Mutating a minibinder against a restriction endonuclease S subunit

The target is restriction endonuclease subunit S, or possibly one domain of it: MEEWKEYKISDVCKIRHGFAFKGAYFTNEKQPYICVTPGNFDIKGGFKLSKPKYYHGPIPNDYILNKDDLIVTMTDLSKDGDTLGYSAIIPQIRDITFLHNQRIGLVESIASNISKHFLYWVMRTPEYQKYIVNCCSGSTVKHTSPKLIGTYVFKAPDPETQEEIASLLNNLDAKIELNRRINDNLN

The starting binder has 88 residues: MKNIEKVAEALVDEMIEKIVEEDIDYDEEDFKENEEEFIKEFYEFYKKKYGDDEDYEAFKKYIEKNFPPELLALLFPIAKKLYEELKQ

The predicted pose of the binder on its target:
């Protein structure tokens, strides 16, 4: 029987705030730059590209997101905080660069004994999200922070097992997305 | 029991089938309280799906080694999300 060890998020990674991009530079016209918002998170986590917020202003270099970056929501405008604290992985989309918005946390400096994709799935569990919502501030506009997210404690096995579990969950999630695309295409 | 992915897919499919057929809302705490019964049901479903001739005790040891409660806590939300997507 293998025992899983406890870890605190703040002990295994850092979460960095994004940049406050000026609203005057947002546009409805398609641009190669999309500012990531809480609206880019699916219910229960994962990345969703719907109603993208295009940007055509100055871009500080430190606030460009890369493929496979792990991000988390730190602000939620919904009634129930449906996305607050949930994680997503930045996708590769041709001719699109994603920008690190102030409301989004970037998970970086992940400890070598923690798989990024395992942590991604930890941050998609109902237990994690319930914890974040219970600790959040604001009644109408809900907020969390790197400090508050950092207090969450989770269990993890050895790194090889973490990768196996993450691969399994990724494969199941891909099956769900494939089924959704098939259903969307049926008449 | 050839790889963990096939076993996990069978587990997710069985959870979905139970939610649909029996209107059961499984969670981690309910699983822990009913673990033996759940593993027996999963064993019969897995055998039916893959035609595996493993006896129950060998299967139970494999599940207990590879599917600790922490892994099941990750799988349950996925099973419920898949059910919700299929139901619309």
């Amino acid at each position: 029987m293998e025992e899983w060890k406890e870890y605190k998020i703040s002990d295994v990674c850092k979460i960095r705030h994004g940049f406050a991009f000026k609203g005057a530079y947002f546009t409805n016209e398609k641009q190669p730059y999309i500012c990531v918002t809480p609206g880019n998170f699916d219910i229960k986590g994962g990345f969703k590209l719907s109603k993208p917020k295009y940007y055509h202003g100055p871009i500080p270099n430190d606030y460009i997101l890369n493929k496979d970056d792990l991000i988390v929501t730190m602000t939620d405008l919904s009634k129930d905080g449906d996305t607050l604290g949930y994680s997503a992985i930045i996708p590769q989309i041709r001719d699109i660069t994603f920008l690190h918005n102030q409301r989004i946390g970037l998970v970086e400096s992940i400890a070598s004994n923690i798989s990024k994709h395992f942590l991604y799935w930890v941050m998609r569990t109902p237990e994690y999200q319930k914890y974040i919502v219970n600790c959040c501030s604001g009644s109408t506009v809900k907020h969390t922070s790197p400090k508050l997210i950092g207090t969450y404690v989770f269990k993890a096995p050895d790194p090889e097992t973490q990768e196996e579990i993450a691969s399994l969950l990724n494969n199941l999630d891909a099956k769900i997305e494939l089924n959704r695309r098939i259903n969307d295409n049926l008449n | 029991m050839k790889n963990i992915e096939k076993v996990a897919e069978a587990l997710v499919d069985e959870m979905i089938e139970k939610i649909v057929e029996e209107d059961i809302d499984y969670d981690e705490e309910d699983f822990k309280e009913n673990e033996e019964e759940f593993i027996k049901e999963f064993y019969e479903f897995y055998k039916k799906k893959y035609g595996d001739d493993e006896d129950y005790e060998a299967f139970k040891k494999y599940i207990e080694k590879n599917f600790p409660p922490e892994l099941l806590a990750l799988l349950f939300p996925i099973a419920k999300k898949l059910y919700e997507e299929l139901k619309q």

The site is largely helical, running along target Phe118 to Glu127 and Ile165 to Ile176, with the N-terminus, the Ile43–Lys44 loop and strand residues Tyr86 and Lys155 also contributing. Every structure and binding effect here comes from computation, not experiment. The starting design, our first incumbent, cannot be placed reliably on the target.

The first mutant, Glu64 to Lys with Glu85 to Leu, is predicted to engage the target more tightly than the incumbent. A pose emerges in which Leu85, on binder helix 4, rests against target Arg180, while Lys64, on helix 3, grazes target Met1. Either mutation could be responsible, and both are kept.

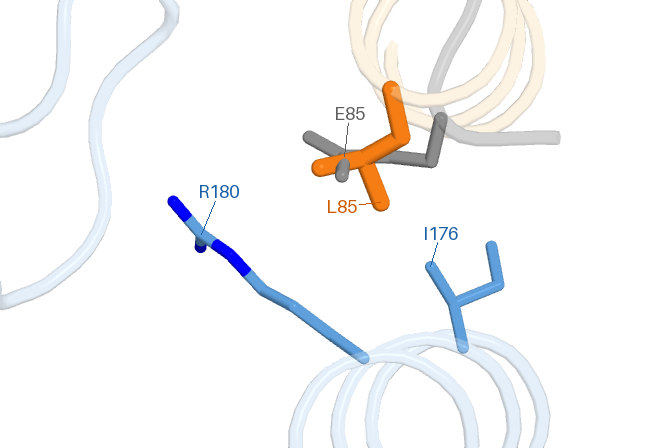
Glu85 to Leu near target Ile176 and Arg180, with the old side chain gray, the new one orange and target residues blue. Here and below, any dashes link polar atoms that lie close in one sampled model; only those that persist from model to model count as bonds in the text.

With Leu85 to Phe, predicted binding is impaired. The leucine lay against target Arg180, whereas the phenylalanine mutant has no dependable pose, suggesting that a rigid ring fits this spot less well. Leu85 stays.

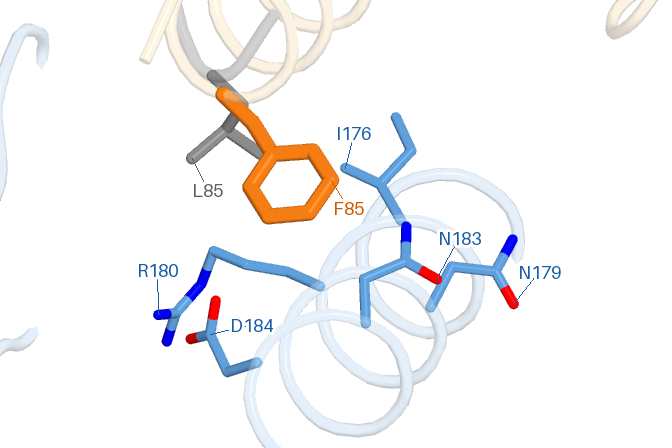
Leu85 to Phe with target Ile176, Asn179, Arg180, Asn183 and Asp184.

For Glu5 to Lys, Leu74 to Val and Pro77 to Glu together, the computed outcome is a large loss against the incumbent. Glu5, on helix 1, lay against target Leu168. On helix 4, Leu74 reached target Trp4, Phe118, Trp121, Val122 and Leu169, and Pro77 covered Arg124 to Pro126. The pose now dissolves. Shortening so well surrounded a leucine is a plausible cause, though the charge changes may matter too.

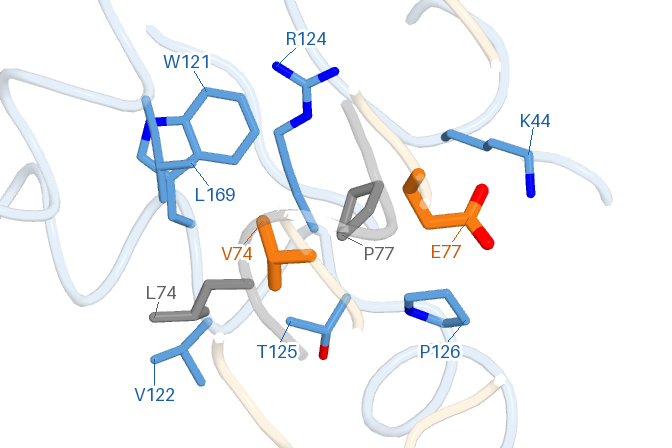
Leu74 to Val and Pro77 to Glu with target Trp121, Val122, Arg124, Thr125, Pro126 and Leu169.

For Glu54 to Asp with Lys64 to Leu, the model expects binding to fall steeply. No reliable pose remains, although Glu54, in a loop, had no lasting target contact and Lys64 only brushed target Met1. The contacts do not explain this.

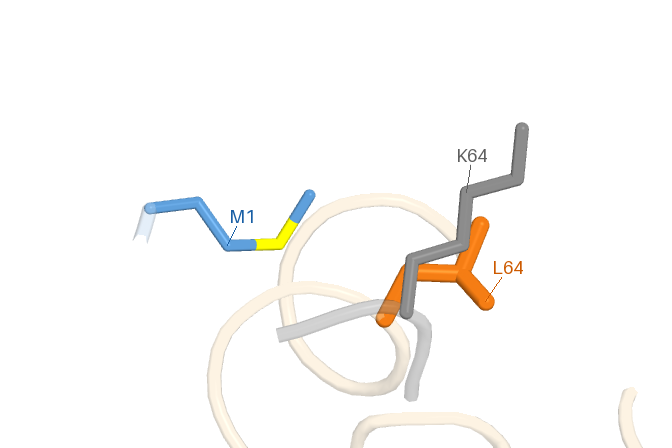
Lys64 to Leu beside target Met1.

Combining Glu9 to Met, Pro68 to Leu and Glu84 to Lys is a large predicted loss for binding, and the placement becomes uncertain. Glu9, on helix 1, leaned on target Leu172 and formed a salt bridge with Lys175, which methionine cannot do. The loop residue Pro68 met target Met1, and Glu84 had no stable partner. The missing bridge is one candidate, but it is not isolated.

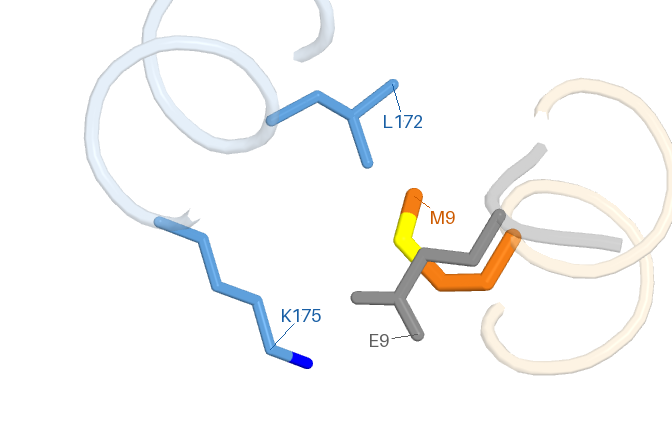
Glu9 to Met, overlaid on the earlier design's pose, with target Leu172 and Lys175.

Following Pro77 to Leu, Lys81 to Asn and Leu82 to Lys, all on helix 4, the complex shows greatly improved predicted binding. Leu77 lies against target Trp121 and Arg124, where proline covered Arg124 to Pro126. Asn81 gives up the lysine's salt bridge to target Asp173 and only skims that residue and Ile176, while Lys82 retains the leucine's contact with Ile176.

Elsewhere, binder Glu70 pairs with target Lys155 and binder Glu28 leaves the like-charged target Glu127, though some leucine packing is lost. Replacing proline may also steady the helix, but the credit belongs to the set, which becomes the incumbent.

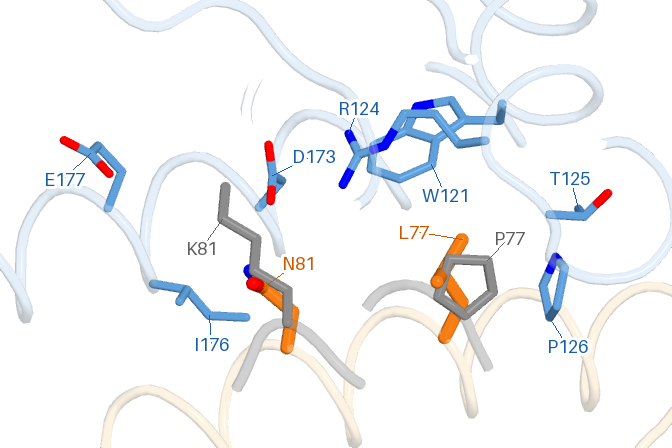
Pro77 to Leu and Lys81 to Asn with target Trp121, Arg124, Thr125, Pro126, Asp173 and Ile176.

The binder bearing Ile24 to Phe is predicted to hold the target more tightly than the incumbent does. Neither side chain at this loop position touches the target consistently, and binder Leu85 even loses a contact with target Ile176, so the interface offers no explanation. Phe24 is carried forward.

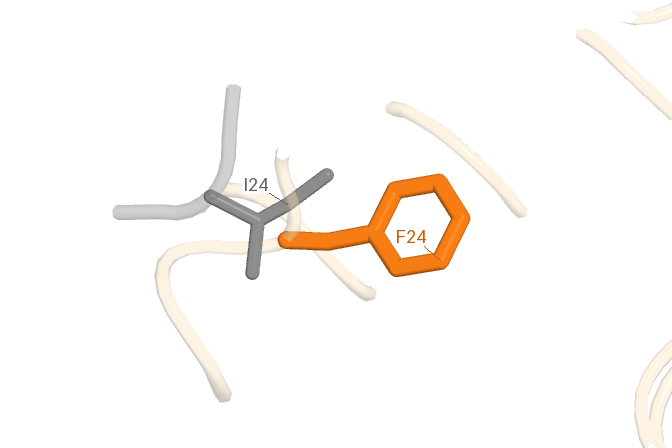
Ile24 to Phe, with no target residue near enough to draw.

In the mutant with Glu5 to Val, Leu77 to Tyr and Lys82 to Tyr, modelled binding is severely impaired. Val5 keeps target Leu168 and adds Asn171. Tyr82 stays on target Ile176 and hydrogen-bonds to Asp173. Tyr77 meets target Thr125 to Glu127, where leucine met Trp121, Arg124 and Thr125. New contacts evidently do not guarantee a gain, and these single out no culprit.

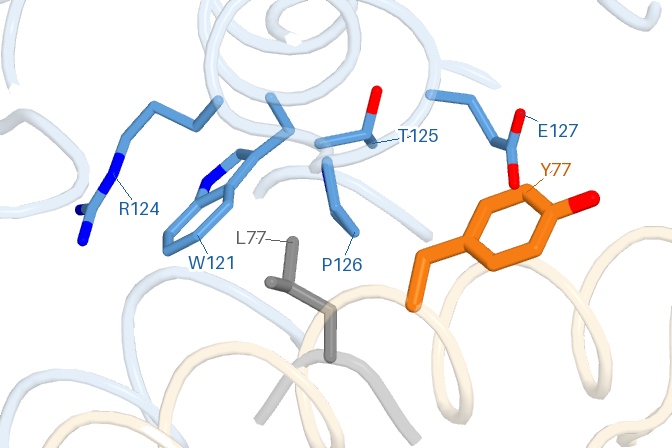
Leu77 to Tyr with target Trp121 and Arg124 to Glu127.

The predicted outcome for Phe67 to Met with Glu70 to Gln is a heavy loss relative to the incumbent. Met67, in a loop, drops the phenylalanine's faint contact with target Leu168. Gln70 still rests on target Trp4 but cannot form the salt bridge to Lys155, and binder Glu28 loses its bridge to that lysine too. Leaving Lys155 without these acidic partners may outweigh the packing that binder Leu71 and Leu74 gain.

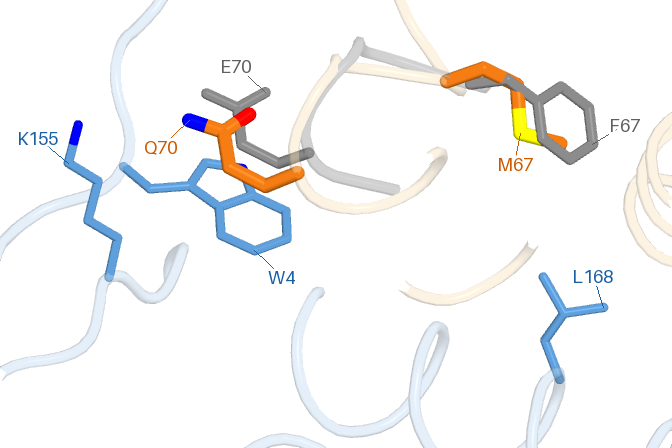
Glu70 to Gln and Phe67 to Met with target Trp4, Lys155 and Leu168.

For Tyr50 to Phe with Ile78 to Phe, the model expects binding to rise. Position 50, on helix 2, has no lasting target contact either way. On helix 4, Ile78 reached target Trp121 and Leu169, and Phe78 extends this to Leu172, Asp173 and Ile176. The ring probably fills this mostly hydrophobic surface better, though it is not tested alone.

Binder Glu5 also gains a hydrogen bond to target Asn171, while binder Leu77 leaves target Trp121 and Arg124, and the bridge from binder Glu70 to target Lys155 lapses. Both mutations join the incumbent.

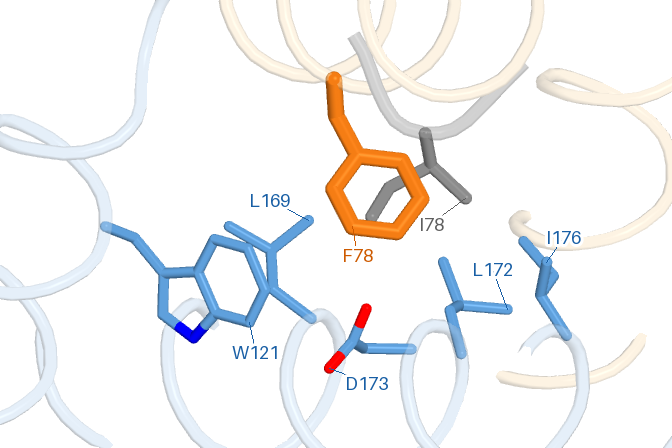
Ile78 to Phe with target Trp121, Leu169, Leu172, Asp173 and Ile176.

Leu74 to Ile is a large computed loss for binding. Leucine touches target Phe118 and Leu169. Isoleucine keeps Phe118 but trades Leu169 for Trp4, which binder Leu71 no longer contacts. The isomers are the same size, so shape is the likely issue: branching near the backbone may suit this position poorly, as the earlier valine mutant would also suggest.

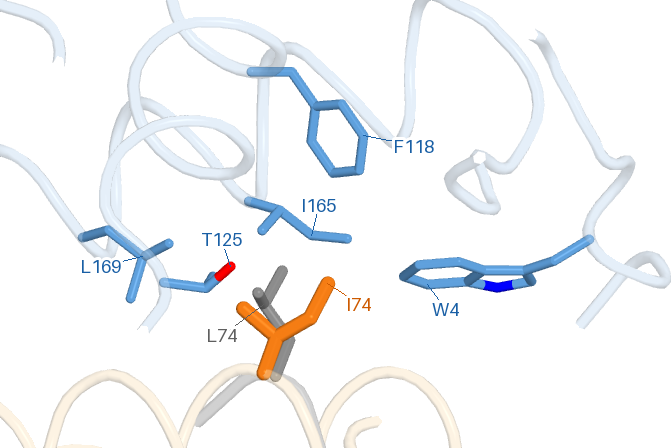
Leu74 to Ile with target Trp4, Phe118, Thr125, Ile165 and Leu169.

Following Lys32 to His, Asn81 to Trp and Gln88 to Tyr, the complex shows much weaker predicted binding. His32, on helix 2, removes a like-charge approach to target Lys155, and the terminal Tyr88 loses a glancing contact with target Ile43. Asn81 had settled against target Lys44 and Pro126, hydrogen-bonding to the Arg124 backbone. Trp81 touches Lys44 and Arg124 without that bond. The binder shifts, perhaps to accommodate the indole, parting its Leu74 from target Leu169 and its Lys82 from target Asp173.

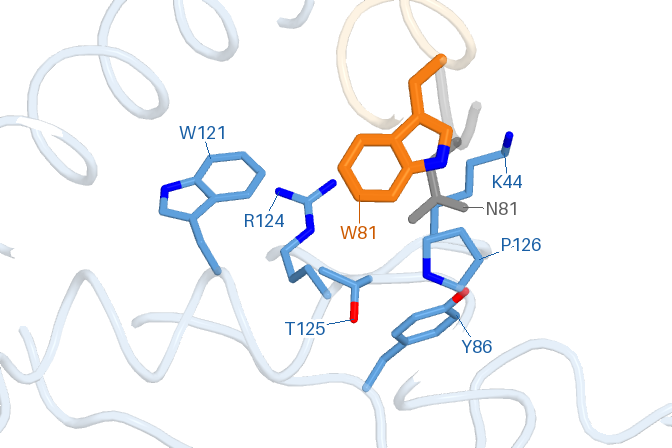
Asn81 to Trp with target Lys44, Tyr86, Trp121, Arg124, Thr125 and Pro126.

The binder bearing Leu75 to Phe and Asn81 to Leu is predicted to engage the target less tightly than the incumbent. Phe75, on helix 4, settles onto target Leu168 and Leu169, where leucine only grazed Leu169 and Leu172, but binder Ala8 and Glu5 lose packing on the same target helix. Leu81, like tryptophan, meets target Lys44 and Arg124 without the backbone hydrogen bond. That shared loss suggests the amide matters, although neither mutant isolates it.

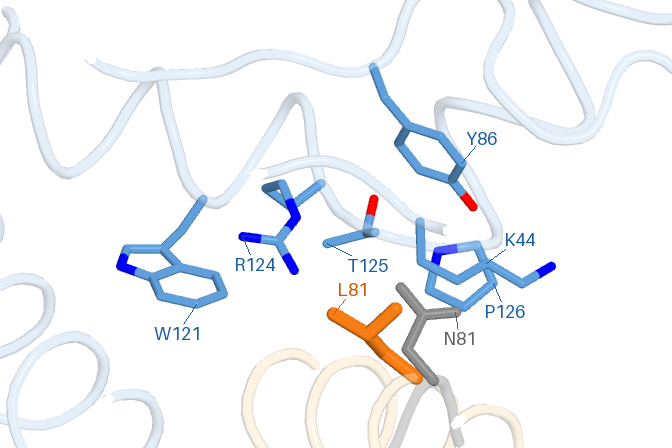
Asn81 to Leu with target Lys44, Tyr86, Trp121, Arg124, Thr125 and Pro126.

With Leu77 to Ile, predicted binding is badly impaired. Leucine spans target Thr125 to Glu127, whereas isoleucine misses Glu127. Binder Asn81 also loses its bond to the target Arg124 backbone, and binder Leu71 leaves target Trp4. Branching near the backbone may again disturb how helix 4 sits.

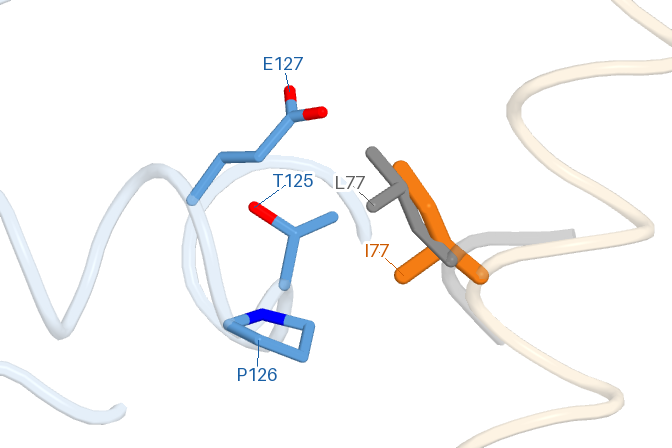
Leu77 to Ile with target Thr125, Pro126 and Glu127.

For Ala8 to Arg, Lys82 to Arg and Glu84 to Tyr, the computed outcome is a large loss against the incumbent, with no trustworthy pose. Ala8, on helix 1, sat against target Leu168, where arginine may not fit. Lys82 bridged to target Asp173 and lay on Ile176, close to the like-charged Arg124, while Glu84 brushed target Lys44. Any of the mutations could be responsible.

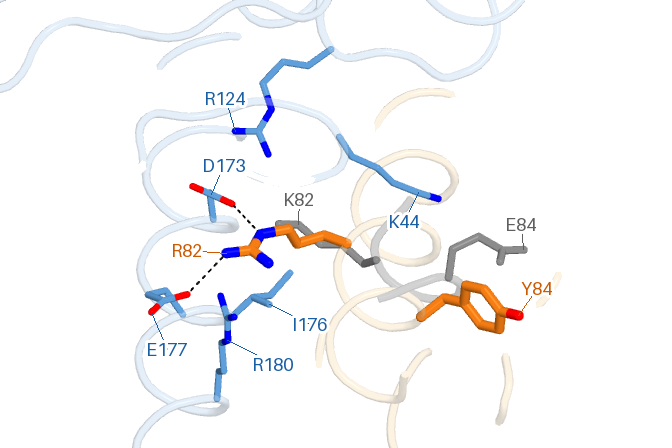
Lys82 to Arg and Glu84 to Tyr with target Lys44, Arg124, Asp173, Ile176, Glu177 and Arg180.

The best design overall carries Phe24, Phe50, Lys64, Leu77, Phe78, Asn81, Lys82 and Leu85. It has a confidently modelled interface and is predicted to bind far better than the start: MKNIEKVAEALVDEMIEKIVEEDFDYDEEDFKENEEEFIKEFYEFYKKKFGDDEDYEAFKKYIKKNFPPELLALLFLFAKNKYELLKQ

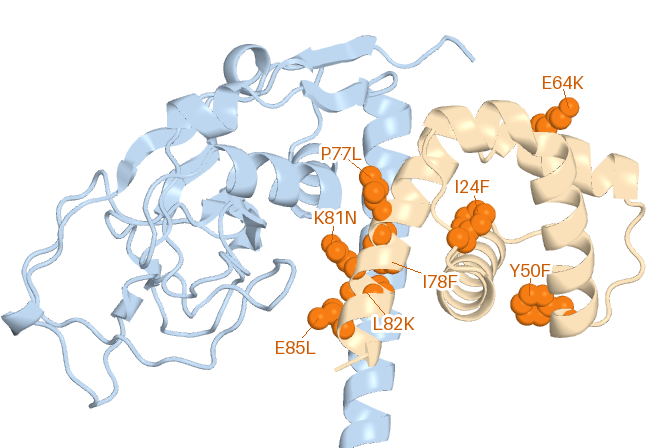
The final complex, with the target pale blue, the binder pale orange and side chains that differ from the start as orange spheres.

The predictions favor a hydrophobic face on binder helix 4, with Phe78 spread across target Trp121, Leu169, Leu172 and Ile176. Around it they favor leucines: Leu71 on target Trp4 and Ile165, Leu74 on Phe118 and Leu169, Leu77 on Thr125 to Glu127, and Leu85 on Ile43 and Lys44. Helix 1 adds a small Ala8 against target Leu168.

The favored rim is polar, though here the evidence comes from combined mutations. Binder Asn81 bonds to the target Arg124 backbone and Glu5 to target Asn171, while binder Glu9, Glu28 and Lys82 pair with target Lys175, Lys155 and Asp173, respectively. Glu70, against target Trp4, is also worth retaining. The clearest things to avoid are isoleucine at 74 or 77 and phenylalanine at 85. More tentatively, the predictions argue against a bulky residue at 8, a hydrophobic one at 81, and removing the acids that face the target's lysines.